# Changing a nanobody at the surface of aldehyde dehydrogenase

The surface this nanobody covers on its target, aldehyde dehydrogenase, takes in one face of a helix, the strands beside it and the adjoining loops. Aspartates and glutamates dot the area, and two consecutive glycines lie in one strand.

Target sequence, possibly a single domain of the enzyme: MAYDIKMESRHTAKVACRLIPSASAIGTCASRRALDEAVEGIADKYEIGGDFTSTSVFYTVEFESDTSTELVSKAARDFTRWLAGRKDFCKA

Starting nanobody sequence: QVQLVESGGGLVQPGGSLRLSCAASGFTSGIFAMAWFRQAPGKEREGVSWLRILSGETTYVDSVKDRFTISRHNANNTVYLQMNMLKPEDTAIYYCAASRRIISTKDPEKYDYWGQGTQVTVSS

Predicted starting complex, target first:
């Protein structure tokens, strides 16, 4: 299952995903926390900004850099690989 | 290393204004959010205003909305809090904080770096 990465101004990349509550064996709060930790770890790896917003089960993850489109693209790809290994998230 | 230094606090009459400054040194590339917090005597530290550095997006707690303005001078490491229509309940030590994340949040645990604080006293 492929995820879409949207490249935007100011060296920004976004990935949208959806939490599947029935597939969240650890509970939806813990699924959200796992996503938060993954975003933070990836952002730290590339020394860029990373965060997410959500409405209900829909999440938008964003990475941004002051200077490097390449780093935000790599971070977004790393995040989509993390998503692909999960059972509790899918394409939005 | 990252250091944050607040200035501009003081004593002011109700209805008055103050402008706080937060000068950041020792970093340029790893900070994506900055915020002002405050702590009144005997109370928990609370978020006041938050700034997402690259986008310029700002957020305010309801009690200061339309009275306080957070801003950042372009291309420098200084963030400001313009405080207008000050009230006695705004009396507190005001702290500048910075984060390596781009979150807009009132949770102090999400902020990596903190200043030493500047006192604001609003009294007749």
């Amino acid at each position: 299952m492929a995820y879409d990465i949207k490249m935007e101004s100011r060296h920004t990349a976004k990935v949208a995903c959806r939490l599947i509550p029935s597939a969240s064996a650890i509970g939806t709060c813990a699924s959200r926390r796992a996503l938060d930790e993954a975003v933070e770890g990836i952002a730290d790896k590339y020394e860029i900004g990373g965060d997410f917003t959500s409405t209900s089960v829909f999440y938008t993850v964003e990475f941004e850099s002051d200077t490097s489109t390449e780093l935000v693209s790599k971070a977004a790809r790393d995040f989509t690989r993390w998503l692909a290994g999960r059972k509790d998230f899918c394409k939005a | 290393q990252v250091q944050l230094v607040e200035s501009g606090g003081g004593l002011v009459q109700p209805g008055g204004s103050l402008r706080l400054s937060c000068a950041a040194s020792g970093f340029t590339s790893g900070i994506f959010a900055m915020a002002w917090f405050r702590q009144a005597p005997g109370k928990e530290r609370e978020g006041v205003s938050w700034l997402r550095i690259l986008s310029g997006e700002t957020t305010y707690v309801d009690s200061v909305k339309d009275r306080f303005t957070i801003s950042r001078h372009n291309a420098n490491n200084t963030v400001y809090l313009q405080m207008n229509m000050l009230k006695p309940e705004d009396t507190a030590i005001y702290y500048c904080a910075a984060s390596r994340r781009i979150i807009s949040t009132k949770d102090p645990e999400k902020y990596d770096y903190w200043g030493q604080g500047t006192q604001v006293t609003v009294s007749s």

All structures and outcomes here are computed predictions, not measurements, and real binding may differ. Each round changes the best design so far, called the parent, and is judged against it. Residues are numbered sequentially along each chain, not by an antibody scheme, and CDR1, CDR2 and CDR3 are the nanobody's binding loops.

## Round 1: S55I

What happens when Ser55 in CDR2 becomes a hydrophobic isoleucine? The predicted effect is neutral, and the starting design remains the parent. Neither version can be placed reliably on the target, so there are no contacts to compare.

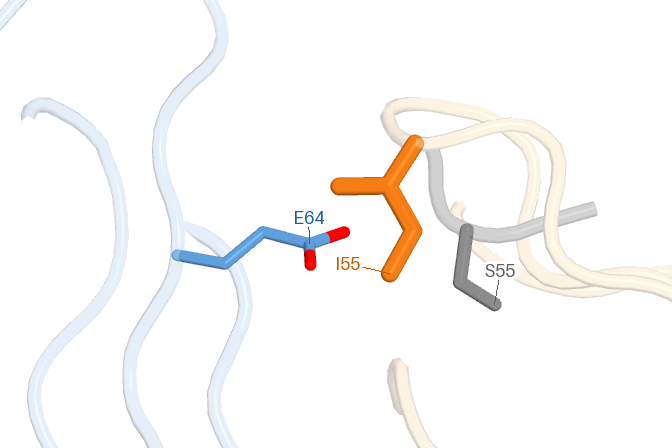
S55I is shown with target Glu64, with the old side chain in gray, the new one in orange and the target residue in blue. These views use one predicted model apiece and draw its polar contacts as dashes; some don't hold up in repeat predictions, and the text doesn't count them.

## Round 2: S55K

What if the same serine becomes lysine? The predicted effect is positive, and S55K is carried forward. The binder now takes a defined position, where Lys55 forms salt bridges with target Glu8 and Glu62. These opposite charges probably outweigh the repulsion from nearby target Lys14.

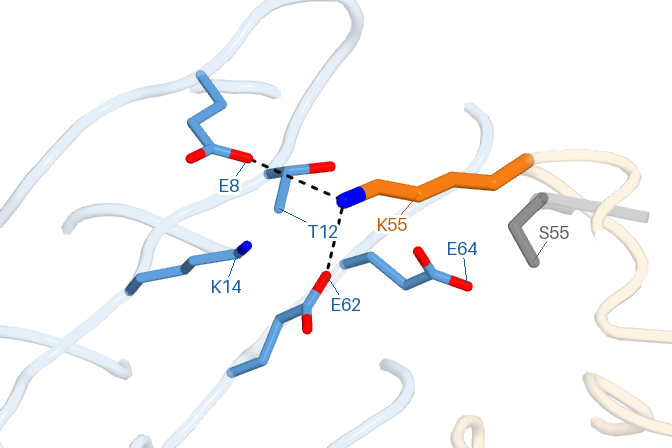
S55K is shown with target Glu8, Thr12, Lys14, Glu62 and Glu64.

## Round 3: K55R, R101Y and I102F

How does arginine at position 55 fare alongside two aromatic rings in CDR3? Together they have a negative predicted effect. In the parent, Lys55 pairs with target Glu8 and Glu62, Arg101 with target Asp36, Glu40 and Asp51, and Ile102 lies over the target's glycine pair. The variant has no dependable placement. Losing Arg101's charge may matter, but no change is isolated.

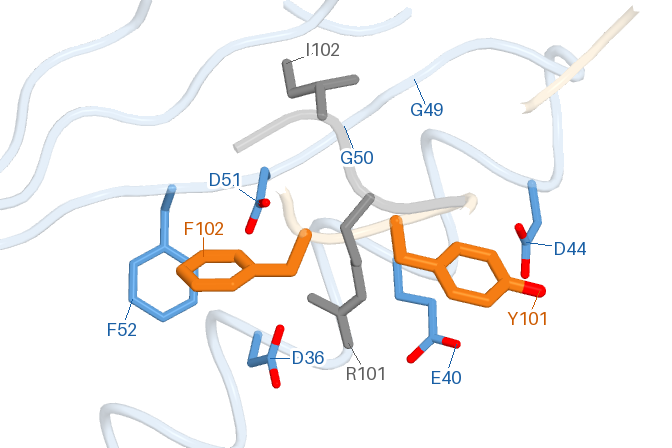
R101Y and I102F are laid onto the parent's pose near target Asp36, Glu40, Gly49, Gly50 and Asp51.

## Round 4: I102Y and S104Q

What follows from tyrosine at 102 and glutamine at 104 in CDR3? The predicted effect is strongly positive, and both join the parent.

The binder shifts. Ile102 covered target Gly49, Gly50, Asp51, Glu62 and Glu64, a patch now occupied by binder Ile103, while Tyr102 rests against target Glu40 and hydrogen-bonds to it. Ser104 had no lasting contact, but Gln104 meets target Asp51 and makes a backbone hydrogen bond with it.

In CDR1, Gly30 gains a backbone hydrogen bond to target Asp66, and Phe32 reaches target Glu64 and Ser65. Binder Arg101 leaves target Asp36 and Asp51 and now pairs with Asp44. The gain may reflect this whole rearrangement and cannot be assigned to either change.

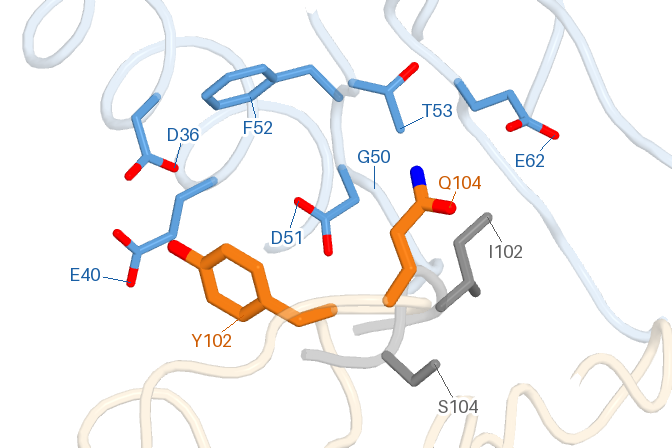
I102Y and S104Q are shown with the old binder laid onto the new pose, near target Asp36, Glu40, Gly50 and Asp51.

## Round 5: S29L and Y102E

What do leucine in CDR1 and glutamate in CDR3 do? Their predicted effect is strongly negative. The parent's Ser29 only grazes target Asp66, whereas Tyr102 hydrogen-bonds to target Glu40. After the changes, the binder's position is uncertain. Repulsion between Glu102 and the acidic helix is a plausible cause, though leucine may contribute.

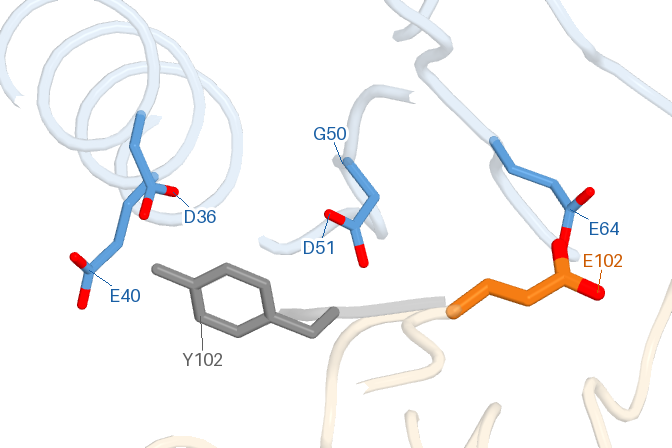
Y102E is laid onto the parent's pose near target Asp36, Glu40 and Asp51.

## Round 6: R101H and K110N

What if two basic CDR3 residues become histidine and asparagine? A large negative effect is predicted. Binder Arg101 and Lys110 formed salt bridges with target Asp44 and Asp36, respectively, and the variant finds no clear placement. Asparagine is neutral and histidine mostly so, which suggests that two charged anchors to the helix are lost together.

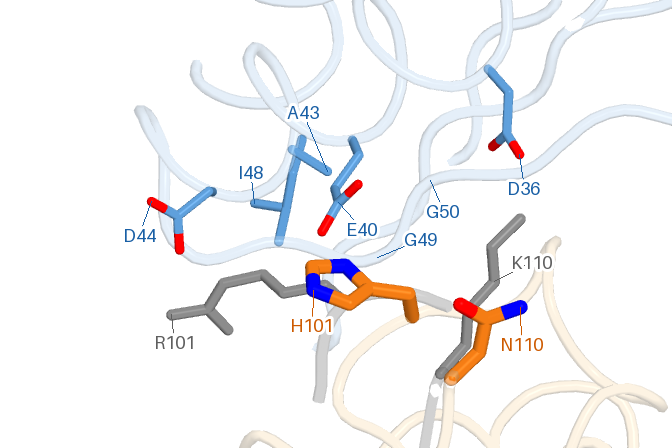
R101H and K110N are laid onto the parent's pose near target Asp36, Glu40, Ala43 and Asp44.

## Round 7: R100F, I103V and T105A

How does CDR3 respond to phenylalanine at 100 and smaller residues at 103 and 105? The predicted effect is negative by a wide margin. Arg100 brushed target Ile48 and Gly49, while Phe100 holds no consistent contact. Val103 still meets target Gly49 and Glu64 but loses isoleucine's contacts with Gly50, Asp51 and Glu62, including the backbone hydrogen bond to Asp51. Ala105 keeps its own backbone bond to target Asp51. Thinner coverage of the strands is a likely, though unisolated, cause.

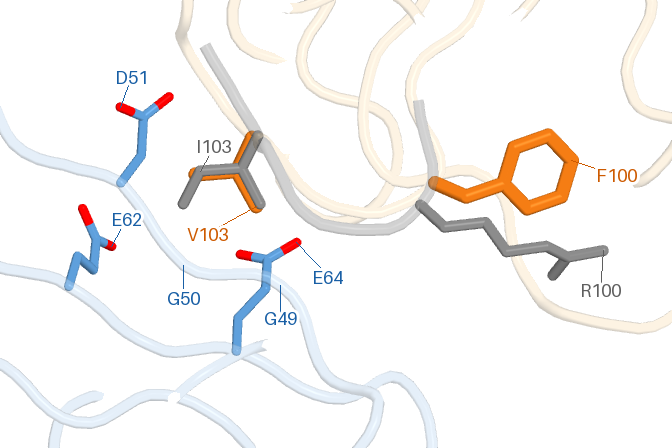
I103V and R100F are shown with target Gly49, Gly50, Asp51, Glu62 and Glu64.

## Round 8: S29D and L54I

What comes of aspartate in CDR1 with isoleucine in CDR2? The pair has a strongly negative predicted effect. In the parent, Ser29 skims target Asp66 and Leu54 leans on target Glu64 and Asp66. The variant cannot be positioned with confidence. Asp29 might repel target Asp66, or isoleucine's different branching might fit poorly, and this round cannot separate the two.

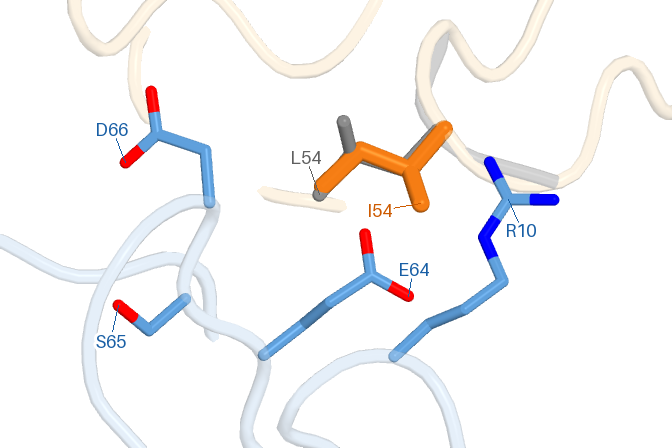
L54I is laid onto the parent's pose near target Arg10, Glu64, Ser65 and Asp66.

## Round 9: F32L, R101S and Y102L

What if two binder aromatics become leucine and Arg101 becomes serine? The effect is predicted to be strongly negative. Phe32 lay against target Ile48, Gly49, Glu64 and Ser65, Arg101 paired with target Asp44, and Tyr102 bonded to target Glu40. No reliable arrangement remains. A flat ring, a charge and a hydrogen-bonding phenol disappear at once, and any of them could matter.

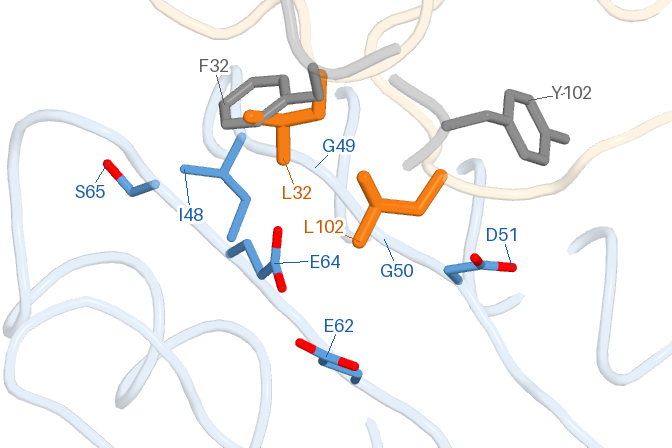
F32L and Y102L are shown with target Ile48, Gly49, Asp51, Glu64 and Ser65.

## Round 10: L54T

How does a smaller, polar threonine compare with Leu54 in CDR2? Its predicted effect is negative. Thr54 keeps contact with target Glu64 and adds a hydrogen bond to it, but no longer reaches target Asp66, which also loses its backbone bond with binder Gly30. The new bond apparently does not repay the lost hold on this loop.

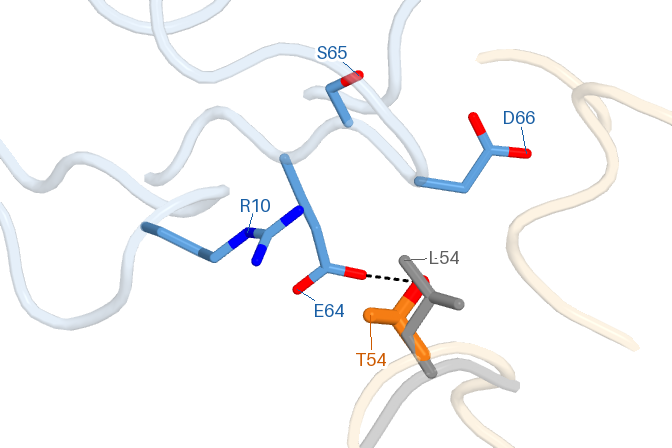
L54T is shown with target Arg10, Glu64, Ser65 and Asp66.

## Round 11: R52K, R101W and I103H

What happens with lysine in CDR2 plus tryptophan and histidine in CDR3? The prediction is a large negative effect. The parent's Arg52 bridges target Glu62 and Glu64, Arg101 pairs with target Asp44, and Ile103 covers the glycine patch. The variant's placement is unresolved. Lysine keeps the charge but may span two carboxylates less easily, and either ring could upset CDR3's fit.

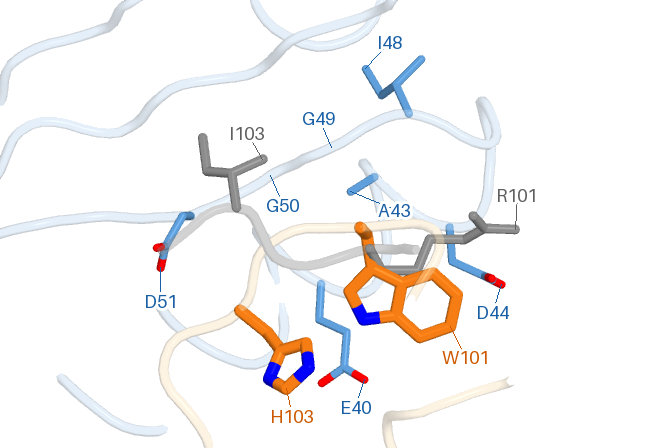
R101W and I103H are shown with target Glu40, Asp44, Gly49, Gly50 and Asp51.

## Round 12: L54I and I103E

What if isoleucine at 54 comes with glutamate at 103? The predicted effect is strongly negative. Binder Leu54 touched target Glu64 and Asp66, and Ile103 sat among target Asp51, Glu62 and Glu64. No convincing complex emerges for the variant, plausibly because Glu103 brings another negative charge into that acidic cluster.

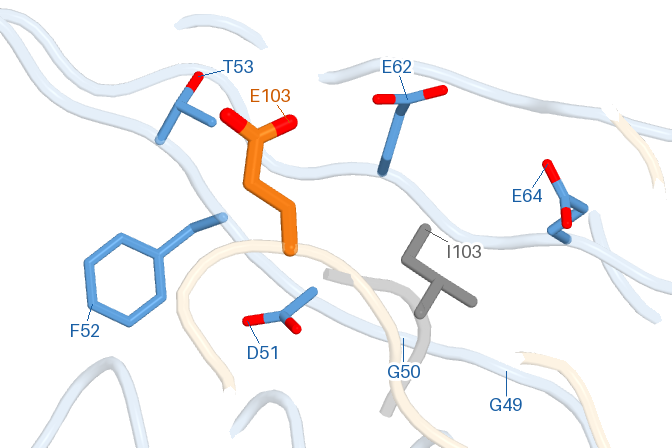
I103E is laid onto the parent's pose near target Gly49, Gly50, Asp51, Glu62 and Glu64.

## Round 13: R101Y

What does tyrosine alone do at CDR3 position 101? It has a negative predicted effect. Tyr101 retains the backbone-to-backbone hydrogen bond with target Gly50 and lies against target Ala43 and Asp44, but a hydrogen bond replaces the salt bridge to Asp44. Binder Gly30 loses its bond to target Asp66, and target Ser65 contacts binder Leu54 instead of Phe32. Positive charge thus appears useful here, consistent with earlier rounds that removed it.

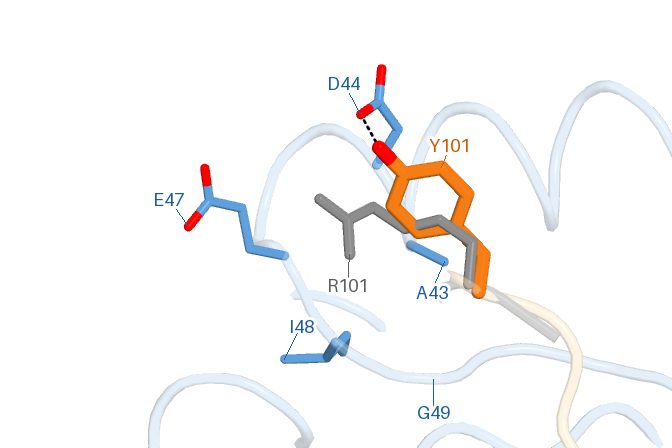
R101Y is shown with target Ala43, Asp44, Glu47, Ile48 and Gly49.

## Round 14: L54I

How does isoleucine at 54 fare by itself? The predicted effect is about neutral, so the parent keeps leucine. Both side chains rest on target Glu64 and Asp66, and binder Lys55 regains a salt bridge with target Glu8. This points to S29D and I103E as the likelier causes in rounds 8 and 12, although combined effects remain possible.

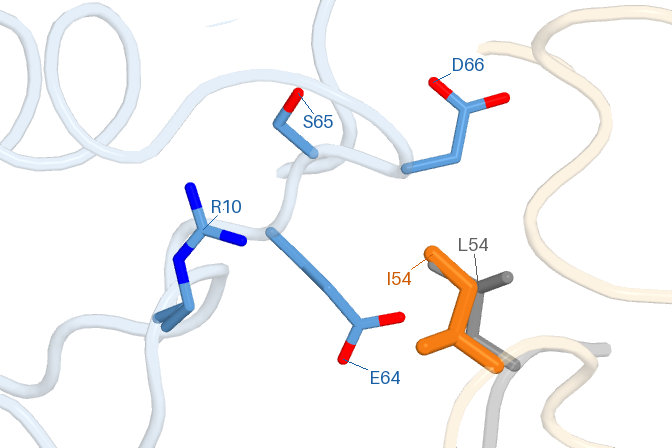
L54I is shown with target Arg10, Glu64, Ser65 and Asp66.

## Round 15: T105Y

What if Thr105 in CDR3 becomes tyrosine? The predicted effect is large and negative. Threonine made a backbone hydrogen bond to target Asp51, whereas tyrosine has no persistent contact. Binder Gln104 gains a hydrogen bond to that aspartate, but binder Gly30 loses its bond to target Asp66. Since alanine at 105 preserved the backbone bond, the ring's bulk probably disturbs the loop's approach.

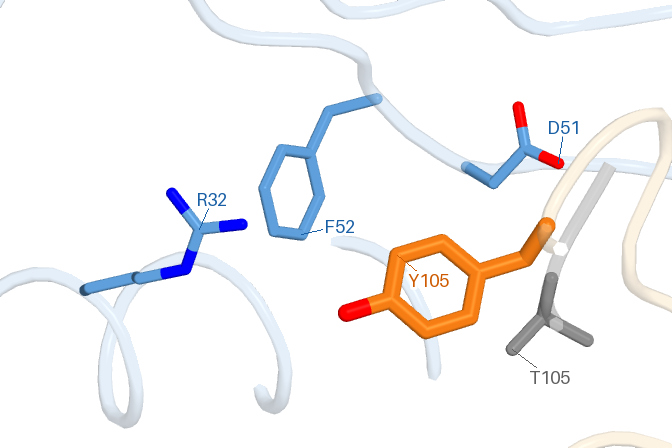
T105Y is shown with target Arg32, Asp51 and Phe52.

## Round 16: R52K, R101K and Y102D

What results when two binder arginines become lysine and Tyr102 becomes aspartate? A strongly negative effect is predicted. Arg52 paired with target Glu62 and Glu64, Arg101 with target Asp44, and Tyr102 bonded to target Glu40. The variant has no settled position. Asp102 may repel the helix, and the lysines may not reproduce arginine's geometry.

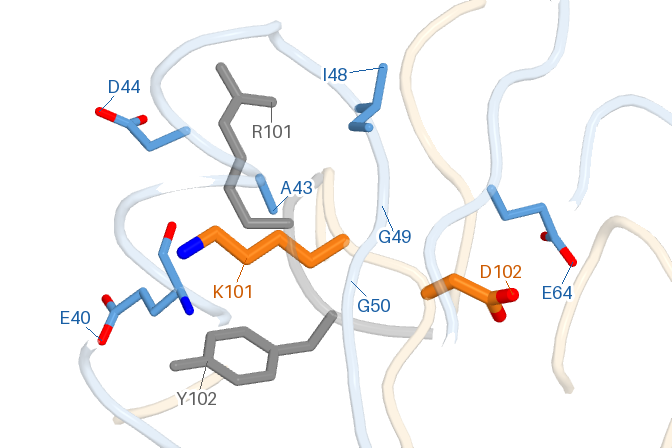
R101K and Y102D are laid onto the parent's pose near target Glu40, Ala43, Asp44 and Gly50.

## Round 17: K55Q, S99P and P108E

How does glutamine in CDR2 combine with adding one CDR3 proline and replacing another? The predicted effect is positive, and all three changes are kept. Lys55 paired with target Glu62 but sat near target Lys14. Gln55 gives up both the attraction and the repulsion, only brushing target Thr12, Glu62 and Glu64.

Positions 99 and 108 have no stable target contact before or after. Yet binder Arg100 gains salt bridges with target Glu40 and Asp44, and Arg101 reaches target Ala43, while CDR1 loses the Gly30 bond to target Asp66 and the Phe32 contact with target Ser65. The proline changes may reshape CDR3 toward the helix, but no single change can take the credit.

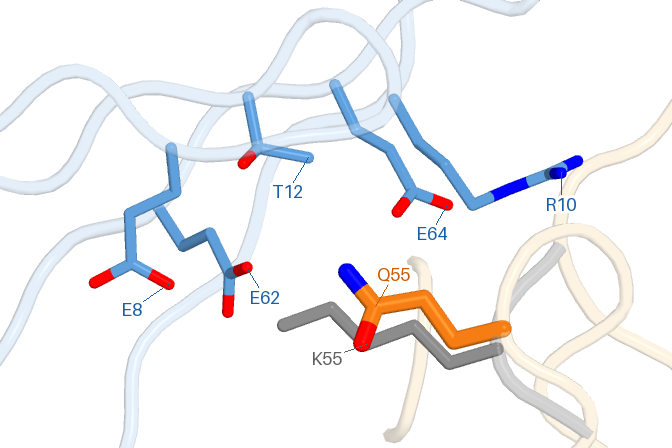
K55Q is shown with target Glu8, Arg10, Thr12, Glu62 and Glu64.

## The design with S55Q, S99P, I102Y, S104Q and P108E

The round 17 design is the best overall. Its changes have a strongly positive predicted effect relative to the start, and its interface is modelled with confidence.

Final nanobody sequence: QVQLVESGGGLVQPGGSLRLSCAASGFTSGIFAMAWFRQAPGKEREGVSWLRILQGETTYVDSVKDRFTISRHNANNTVYLQMNMLKPEDTAIYYCAAPRRYIQTKDEEKYDYWGQGTQVTVSS

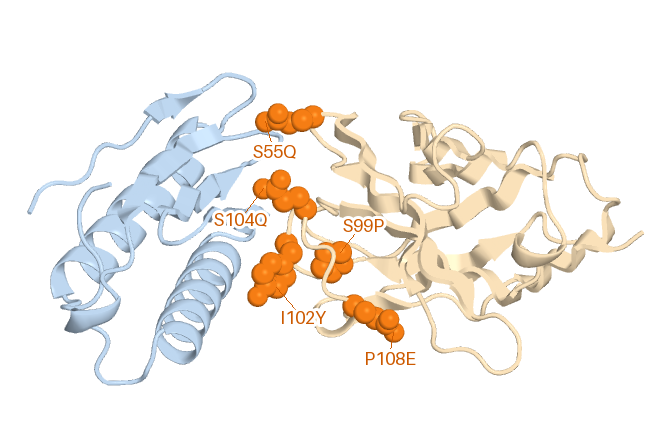
The whole complex is shown with the target in pale blue, the binder in pale orange and side chains that differ from the start as orange spheres.

## What this target wants from a binder

The predictions favor positive charges and hydrogen-bond donors facing the acidic helix. Binder Arg100, Arg101 and Lys110 form salt bridges along target Asp36, Glu40 and Asp44, and Tyr102 hydrogen-bonds to the first two. On the strands, binder Arg52 pairs with target Glu62 and Glu64.

Around the target's glycines, they favor a close fit: isoleucine at binder position 103, an aromatic ring at 32, and backbone hydrogen bonds linking positions 103 to 105 with target Asp51. Position 105 appears to need a compact side chain, and 54 a leucine or isoleucine against target Glu64 and Asp66.

The predictions disfavor tyrosine at 101 or 105 and threonine at 54. Combined changes also argue, less directly, against acids at 29, 102 or 103, shrinking Ile103, and removing the basic anchors. Placement seems to matter more than net charge, since the best design drops a lysine at 55 and gains a glutamate at 108, away from steady contact with the target.